User: The target is a YugN-like family protein from Cohnella: MLLDNTGLNGVRSDLAHLDESSDKLGFVRWQWEYRRATYDLKLHDRTSGQDYFLRIATRAVEGKLENPDAILEVEAVYIGRATFPHGLDYESPVPSTILNAATQRTQELKKLLS
The starting minibinder has 63 residues: QKMTIKELIERLQKKPKGQKVPLRLRLPDGREISAQGKAEQIVSAFELYSEYPEPIELISIEQ

Co-folded model of the target and the binder:
């Protein structure tokens, strides 16, 4: 599920600030590409027993991801149902409780990045 | 250092709560992935895959 109206798309931050802000909210940064990283937060749905990930997809627009001064830009925000370590099901419906939790966390992250 | 995902989870669970971990590993297909975050959040991401039988290579778990 693509979240188009979080206000995060196009936001830029240095790596150090983005890591600090996202860590306060429990995100984990993942990297398996040269210039892209995702900030993932697991959200558990007690009703279905299923897990979802709120994923903040970013790319390096200046510098390298090893450098705390590198500049990242948020490309997209997703909610995906967990099926394996780094692949998500973006097509399945998202429970309203998960959507509400993801909305809250994206707004908190936007405040911290401001 | 080859290990299963279950063995990686067990190693991460020994870390103090809130400890940030810079994790680097290599998958069986040769892809390298990295993670940065609190140990318990990284464990939470791997829990669904704890029964995955193929070994992974732990490159580093410390700064």
């Amino acid at each position: 599920m693509l979240l188009d109206n979080t206000g995060l798309n196009g936001v830029r931050s240095d790596l150090a600030h983005l890591d600090e802000s996202s860590d306060k909210l429990g995100f984990v940064r993942w990297q398996w590409e040269y210039r892209r990283a995702t900030y993932d937060l697991k959200l558990h749905d007690r009703t279905s027993g299923q897990d979802y990930f709120l994923r903040i997809a970013t790319r390096a627009v200046e510098g390298k991801l090893e450098n705390p001064d590198a500049i990242l830009e948020v490309e997209a925000v997703y909610i995906g149902r967990a099926t394996f370590p780094h692949g998500l099901d973006y097509e399945s419906p998202v429970p309203s409780t998960i959507l509400n939790a993801a909305t809250q966390r994206t707004q908190e992250l936007k405040k911290l990045l401001s | 250092q080859k290990m299963t995902i279950k063995e990686l989870i067990e190693r991460l669970q020994k870390k103090p709560k809130g400890q940030k971990v810079p994790l680097r590993l290599r998958l069986p297909d040769g892809r390298e992935i990295s993670a940065q975050g609190k140990a318990e959040q990284i464990v939470s991401a791997f829990e669904l895959y704890s029964e995955y039988p193929e070994p992974i290579e732990l490159i580093s778990i410390e700064q």
Where do they meet?

Model: All structures and outcomes here are computed predictions, and none is a measurement. The binder's third strand pairs with target R29 and Q31 through backbone hydrogen bonds. Its second helix lies against target V28, W30 and F53, and the following loop reaches target A82 to P85. Binder K20 and E47 form salt bridges with target D23 and K42, respectively.

User: With this design as the parent, what does I42->V do?

Model: The mutant is predicted to bind worse. Both side chains touch target V28 from the second helix, but valine is one carbon smaller and probably fills the space less well. A new hydrogen bond from binder Q36 to target R29 does not compensate.

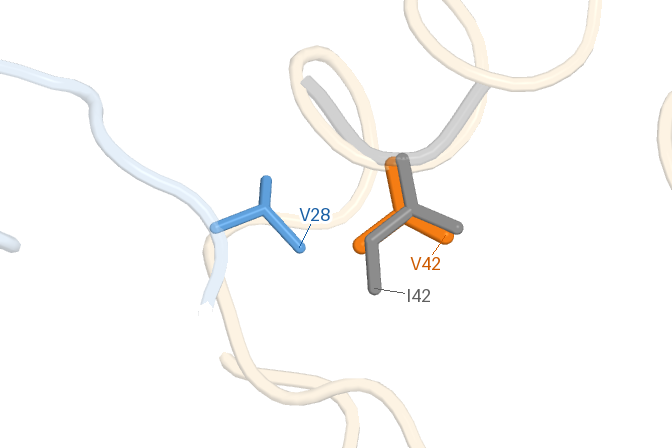
I42->V beside target V28, with the old side chain gray, the new one orange and the target blue. Only one of the repeated predictions is pictured each time, with dashes for its possible hydrogen bonds; the description keeps to bonds found in a majority of the models.

User: What about S44->N?

Model: The predicted effect is strongly negative. In the parent, this helix serine hydrogen bonds with target K42. The mutant cannot be placed reliably on the target, so no contacts explain the loss.

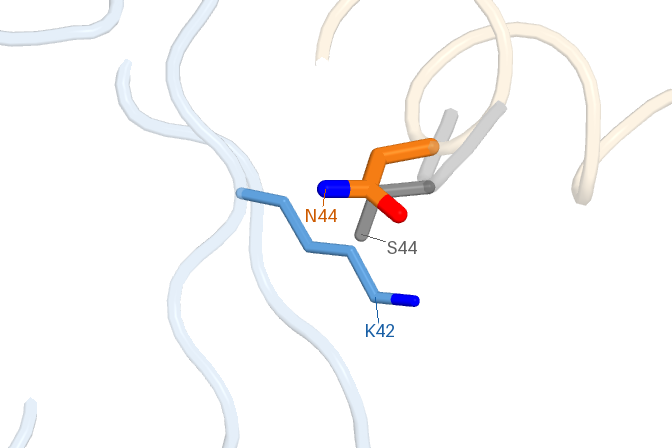
S44->N with target K42.

User: How does I42->Y fare?

Model: It comes out behind in the prediction. Tyrosine keeps target V28 and adds W30, but binder K20 and K38 stop packing against target D23, and binder Q41 moves from target G26 to V28. The ring may push its neighbours out of position.

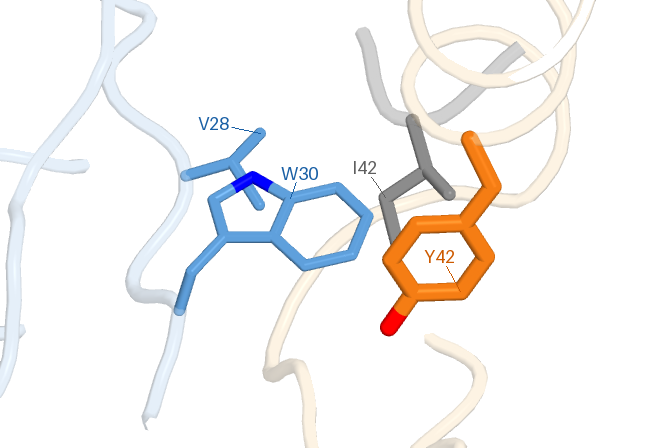
I42->Y with target V28 and W30.

User: And S34->L + G37->A + L48->K + Y49->F?

Model: This mutant is predicted to bind far worse. In the parent's strand, S34 pairs with target Q31, and G37 grazes target D23, F27 and V28. Its loop residues L48 and Y49 cover target A82 to P85. No dependable bound structure emerges for the mutant, and no single replacement can be blamed.

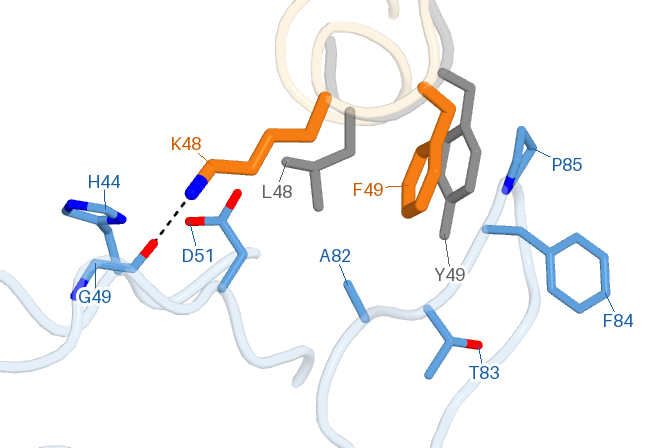
Y49->F and L48->K, with target residues including D51, A82, T83, F84 and P85.

User: What happens with I42->F?

Model: It is predicted to be very harmful. Isoleucine rests on target V28, whereas phenylalanine leaves the binder's placement uncertain. Together with tyrosine, this suggests that rings fit poorly here, though why phenylalanine costs more is unclear.

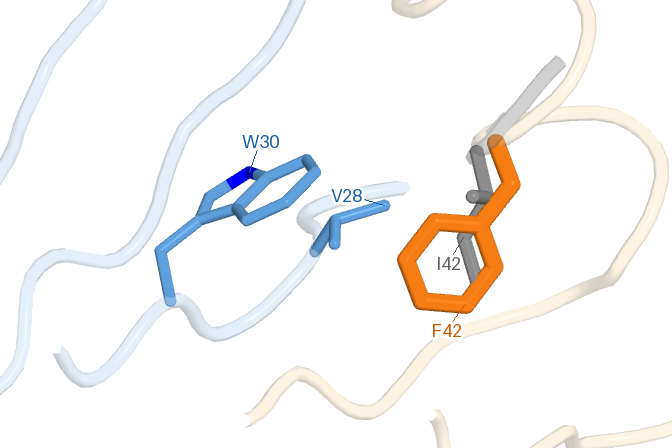
I42->F with target V28 and W30.

User: What about K20->E + Q41->K + I42->F + S44->W?

Model: It comes out far behind in the prediction. The parent's residues meet target D23, G26, V28 and K42, respectively, while the mutant has no trustworthy bound arrangement. I42->F is already damaging alone, and K20->E may add repulsion by putting an acid opposite target D23.

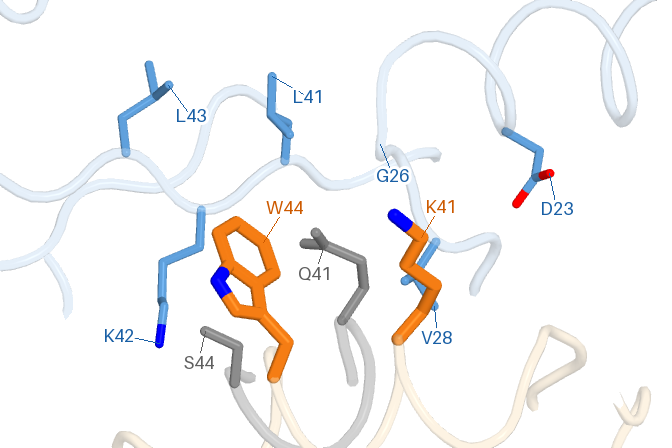
S44->W and Q41->K, with target residues including D23, G26, V28 and K42.

User: And I33->V + Q41->N + L48->P + Y49->F?

Model: This mutant is predicted to bind better and becomes the parent. Binder V33 still touches target W30 and W32, and N41 still touches target G26. In the loop, P48 meets target K42 and D51, where leucine met A82. F49 gives up tyrosine's hydrogen bond to the target T83 backbone and its contact with P85, and lies against A82, T83 and F84.

Binder I5 also gains target F84, and binder L27 gains target W32 and P85. Broader nonpolar packing may explain the gain, but the credit belongs to the replacements as a group.

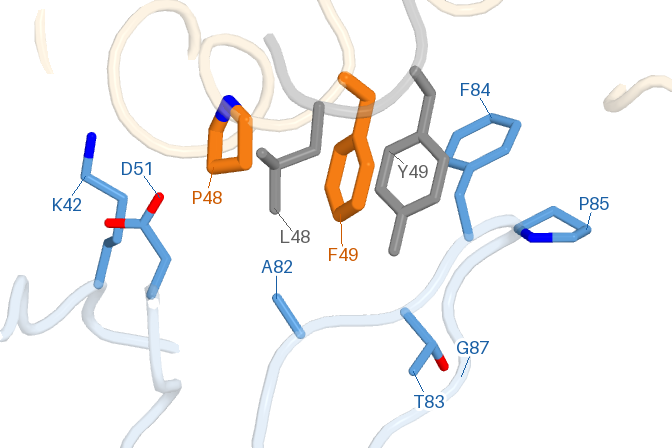
Y49->F and L48->P, with target residues including K42, D51, A82, T83 and F84.

User: What does S34->V do to this parent?

Model: It is predicted to be harmless, with no real gain, so serine stays. Either residue bonds to target Q31 through the backbone, which probably makes the side chain less important.

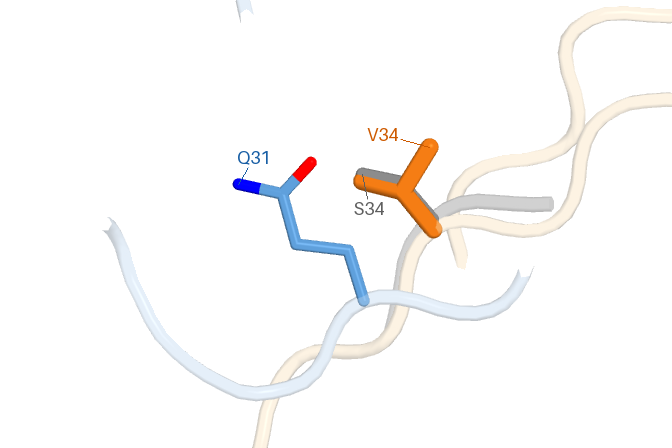
S34->V with target Q31.

User: How about F49->P?

Model: The predicted effect is large and negative. Phenylalanine covers target A82, T83 and F84, while proline makes no lasting contact. Binder I5 and L27 lose target F84 and P85, respectively, and binder S44 loses a hydrogen bond to target K42. The aromatic ring seems to anchor this side of the interface.

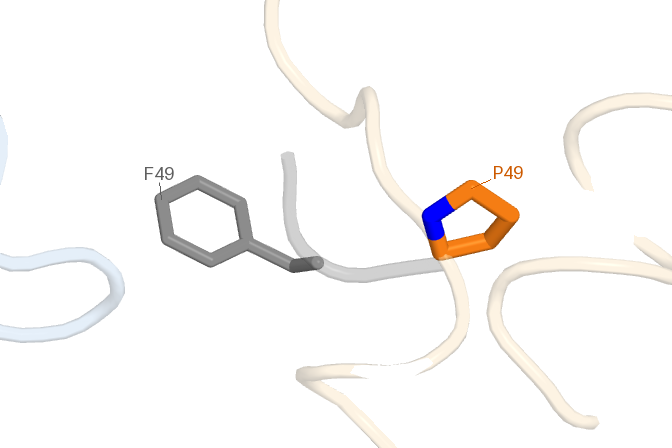
F49->P, with the old binder overlaid on the new pose and no target residue near enough to draw.

User: And P48->H?

Model: The mutant is predicted to bind much worse. Histidine touches target F53 instead of K42 and D51. Binder F49 loses target A82, L27 loses target P85, and S44 loses a hydrogen bond to target K42. Proline's constrained backbone may hold the loop in a shape that seats its neighbours.

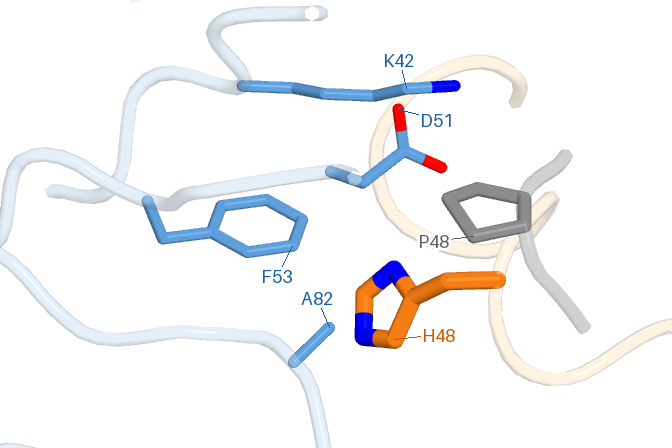
P48->H with target K42, D51, F53 and A82.

User: What does S44->Q do?

Model: It comes out about level in the prediction, and the parent is kept. Glutamine preserves the hydrogen bonds to target K42 and also packs against it, while binder L27 loses target P85. Asparagine's poor result comes from a different parent, so either side-chain geometry or the surroundings could account for the difference.

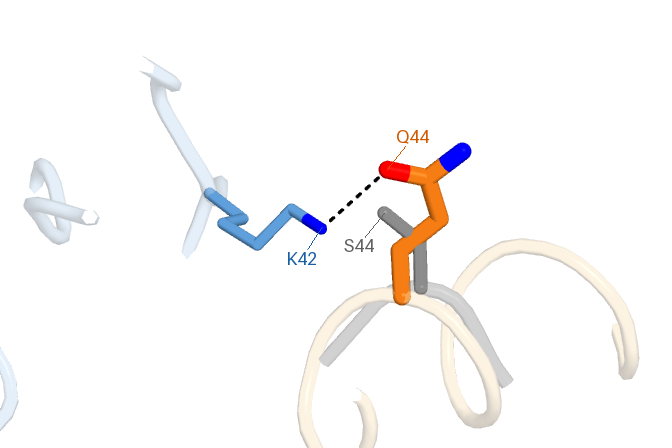
S44->Q with target K42.

User: What about V33->Y?

Model: It is predicted to be helpful and is carried forward. From the third strand, tyrosine keeps target W30 and W32 and also reaches H86, although binder L27 loses target W32. A broad ring plausibly covers this aromatic patch better than a small branched side chain.

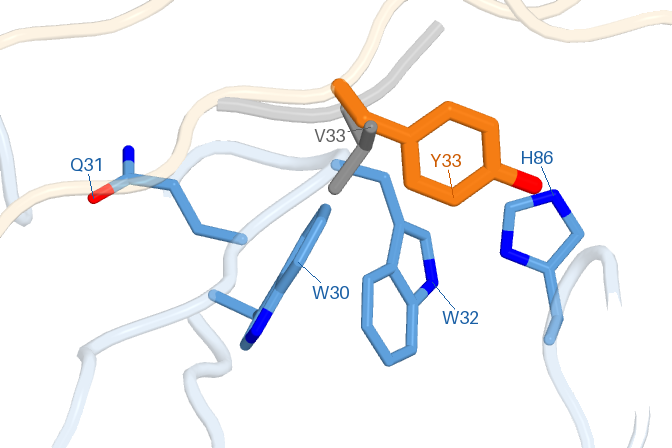
V33->Y with target W30, Q31, W32 and H86.

User: How does I42->L fare?

Model: It comes out ahead in the prediction, giving a new parent. Both isomers touch target V28, so the contacts alone do not explain the gain. Leucine may have the volume valine lacks without a ring's bulk, and it generally suits a helix better than isoleucine.

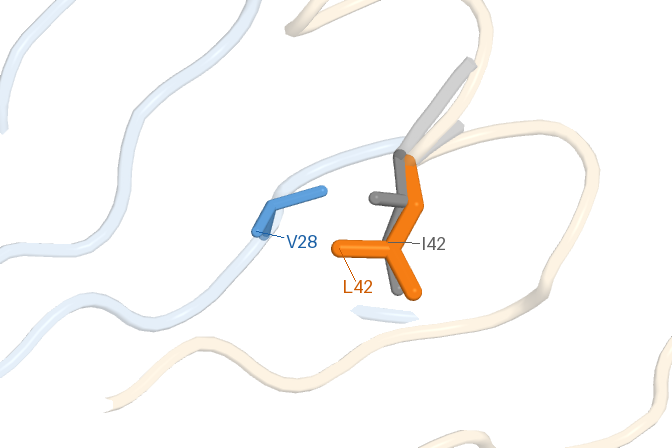
I42->L with target V28.

User: And S34->L + A35->D + S44->E + F46->W?

Model: The combination is predicted to be very harmful. Binder L34 keeps the backbone bond to target Q31, and E44 forms a salt bridge with target K42, which serine only brushes in this parent. However, binder A35 and F46 both rest on target W30, and neither replacement does: D35 hydrogen bonds to target H86, and W46 lies against target P85 and H86.

Binder K20 also loses its packing against target D23, and Q36 loses a hydrogen bond to target D19 and packing against R29. Uncovering W30 is a plausible cause, though the replacements' effects cannot be separated.

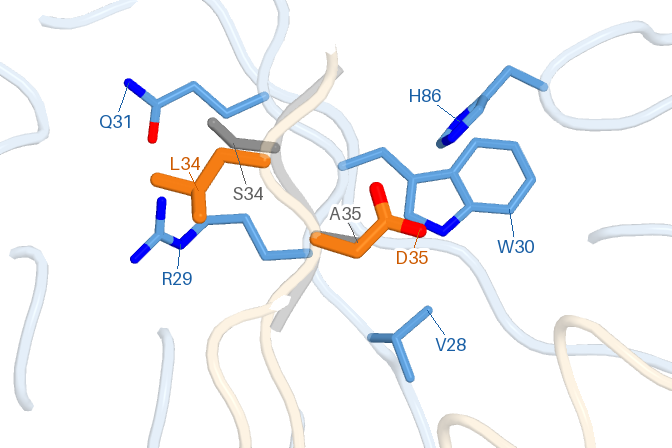
S34->L and A35->D with target V28, R29, W30, Q31 and H86.

User: What happens with S34->T?

Model: The predicted effect is roughly neutral, so serine remains. As with valine, the backbone bond to target Q31 persists, suggesting that this strand position tolerates small branched side chains.

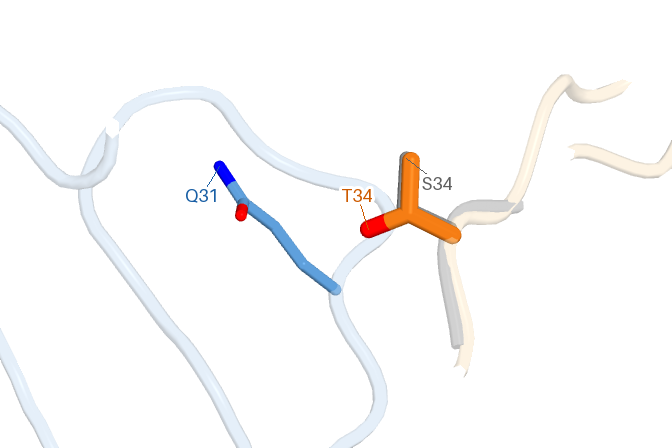
S34->T with target Q31.

User: And Y33->I?

Model: It is predicted to bind worse, and tyrosine stays. Isoleucine retains target W30 and W32 but loses H86, which gains a hydrogen bond from binder R31. This agrees with the valine comparison: tyrosine's extra reach appears to matter.

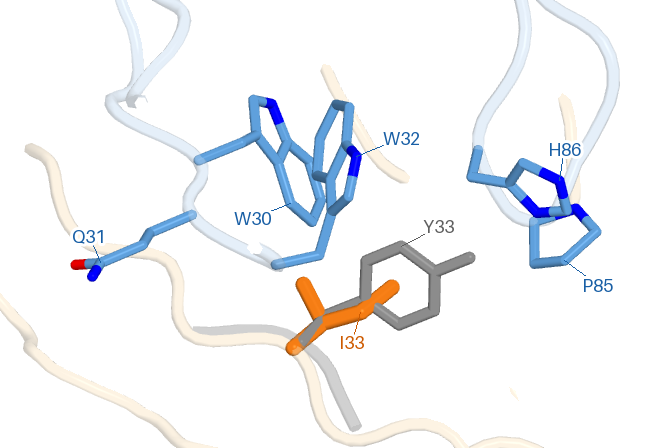
Y33->I with target W30, Q31, W32, P85 and H86.

User: Which design is best overall?

Model: The one carrying I33->Y + Q41->N + I42->L + L48->P + Y49->F is predicted to bind far better than the start, with a confidently modelled interface.

Its sequence is: QKMTIKELIERLQKKPKGQKVPLRLRLPDGREYSAQGKAENLVSAFEPFSEYPEPIELISIEQ

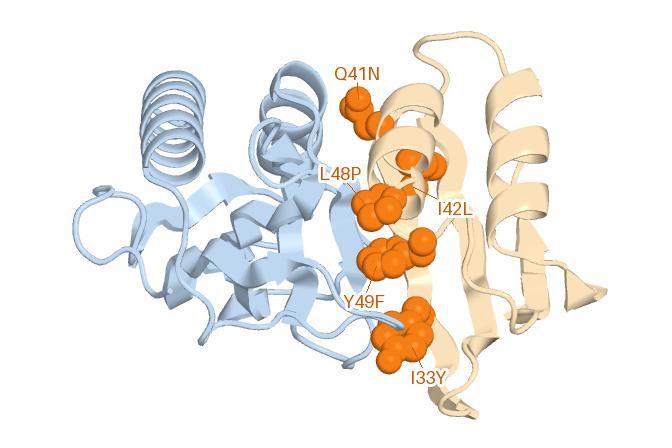
The final complex, with the target pale blue, the binder pale orange and side chains that differ from the start as orange spheres.

User: What does this target want from a binder?

Model: The predictions favor a paired strand flanked by well-fitted nonpolar side chains. Binder positions 34 and 36 supply backbone bonds to target Q31 and R29, with serine, threonine or valine all acceptable at 34. Tyrosine at 33 spans target W30, W32 and H86, and leucine at 42 suits target V28. In the loop, they favor proline at 48 and an aromatic ring at 49, where phenylalanine meets target F53, A82, T83 and F84.

The best design also keeps binder A35 and F46 on target W30, along with the salt bridges from binder K20 and E47, although no single replacement tests these. Position 44 is less clear, accepting glutamine in one parent but not asparagine in another.

The predictions disfavor valine or aromatic rings at binder position 42, histidine at 48, proline at 49, and combinations that gain new contacts while giving up the packing around target W30.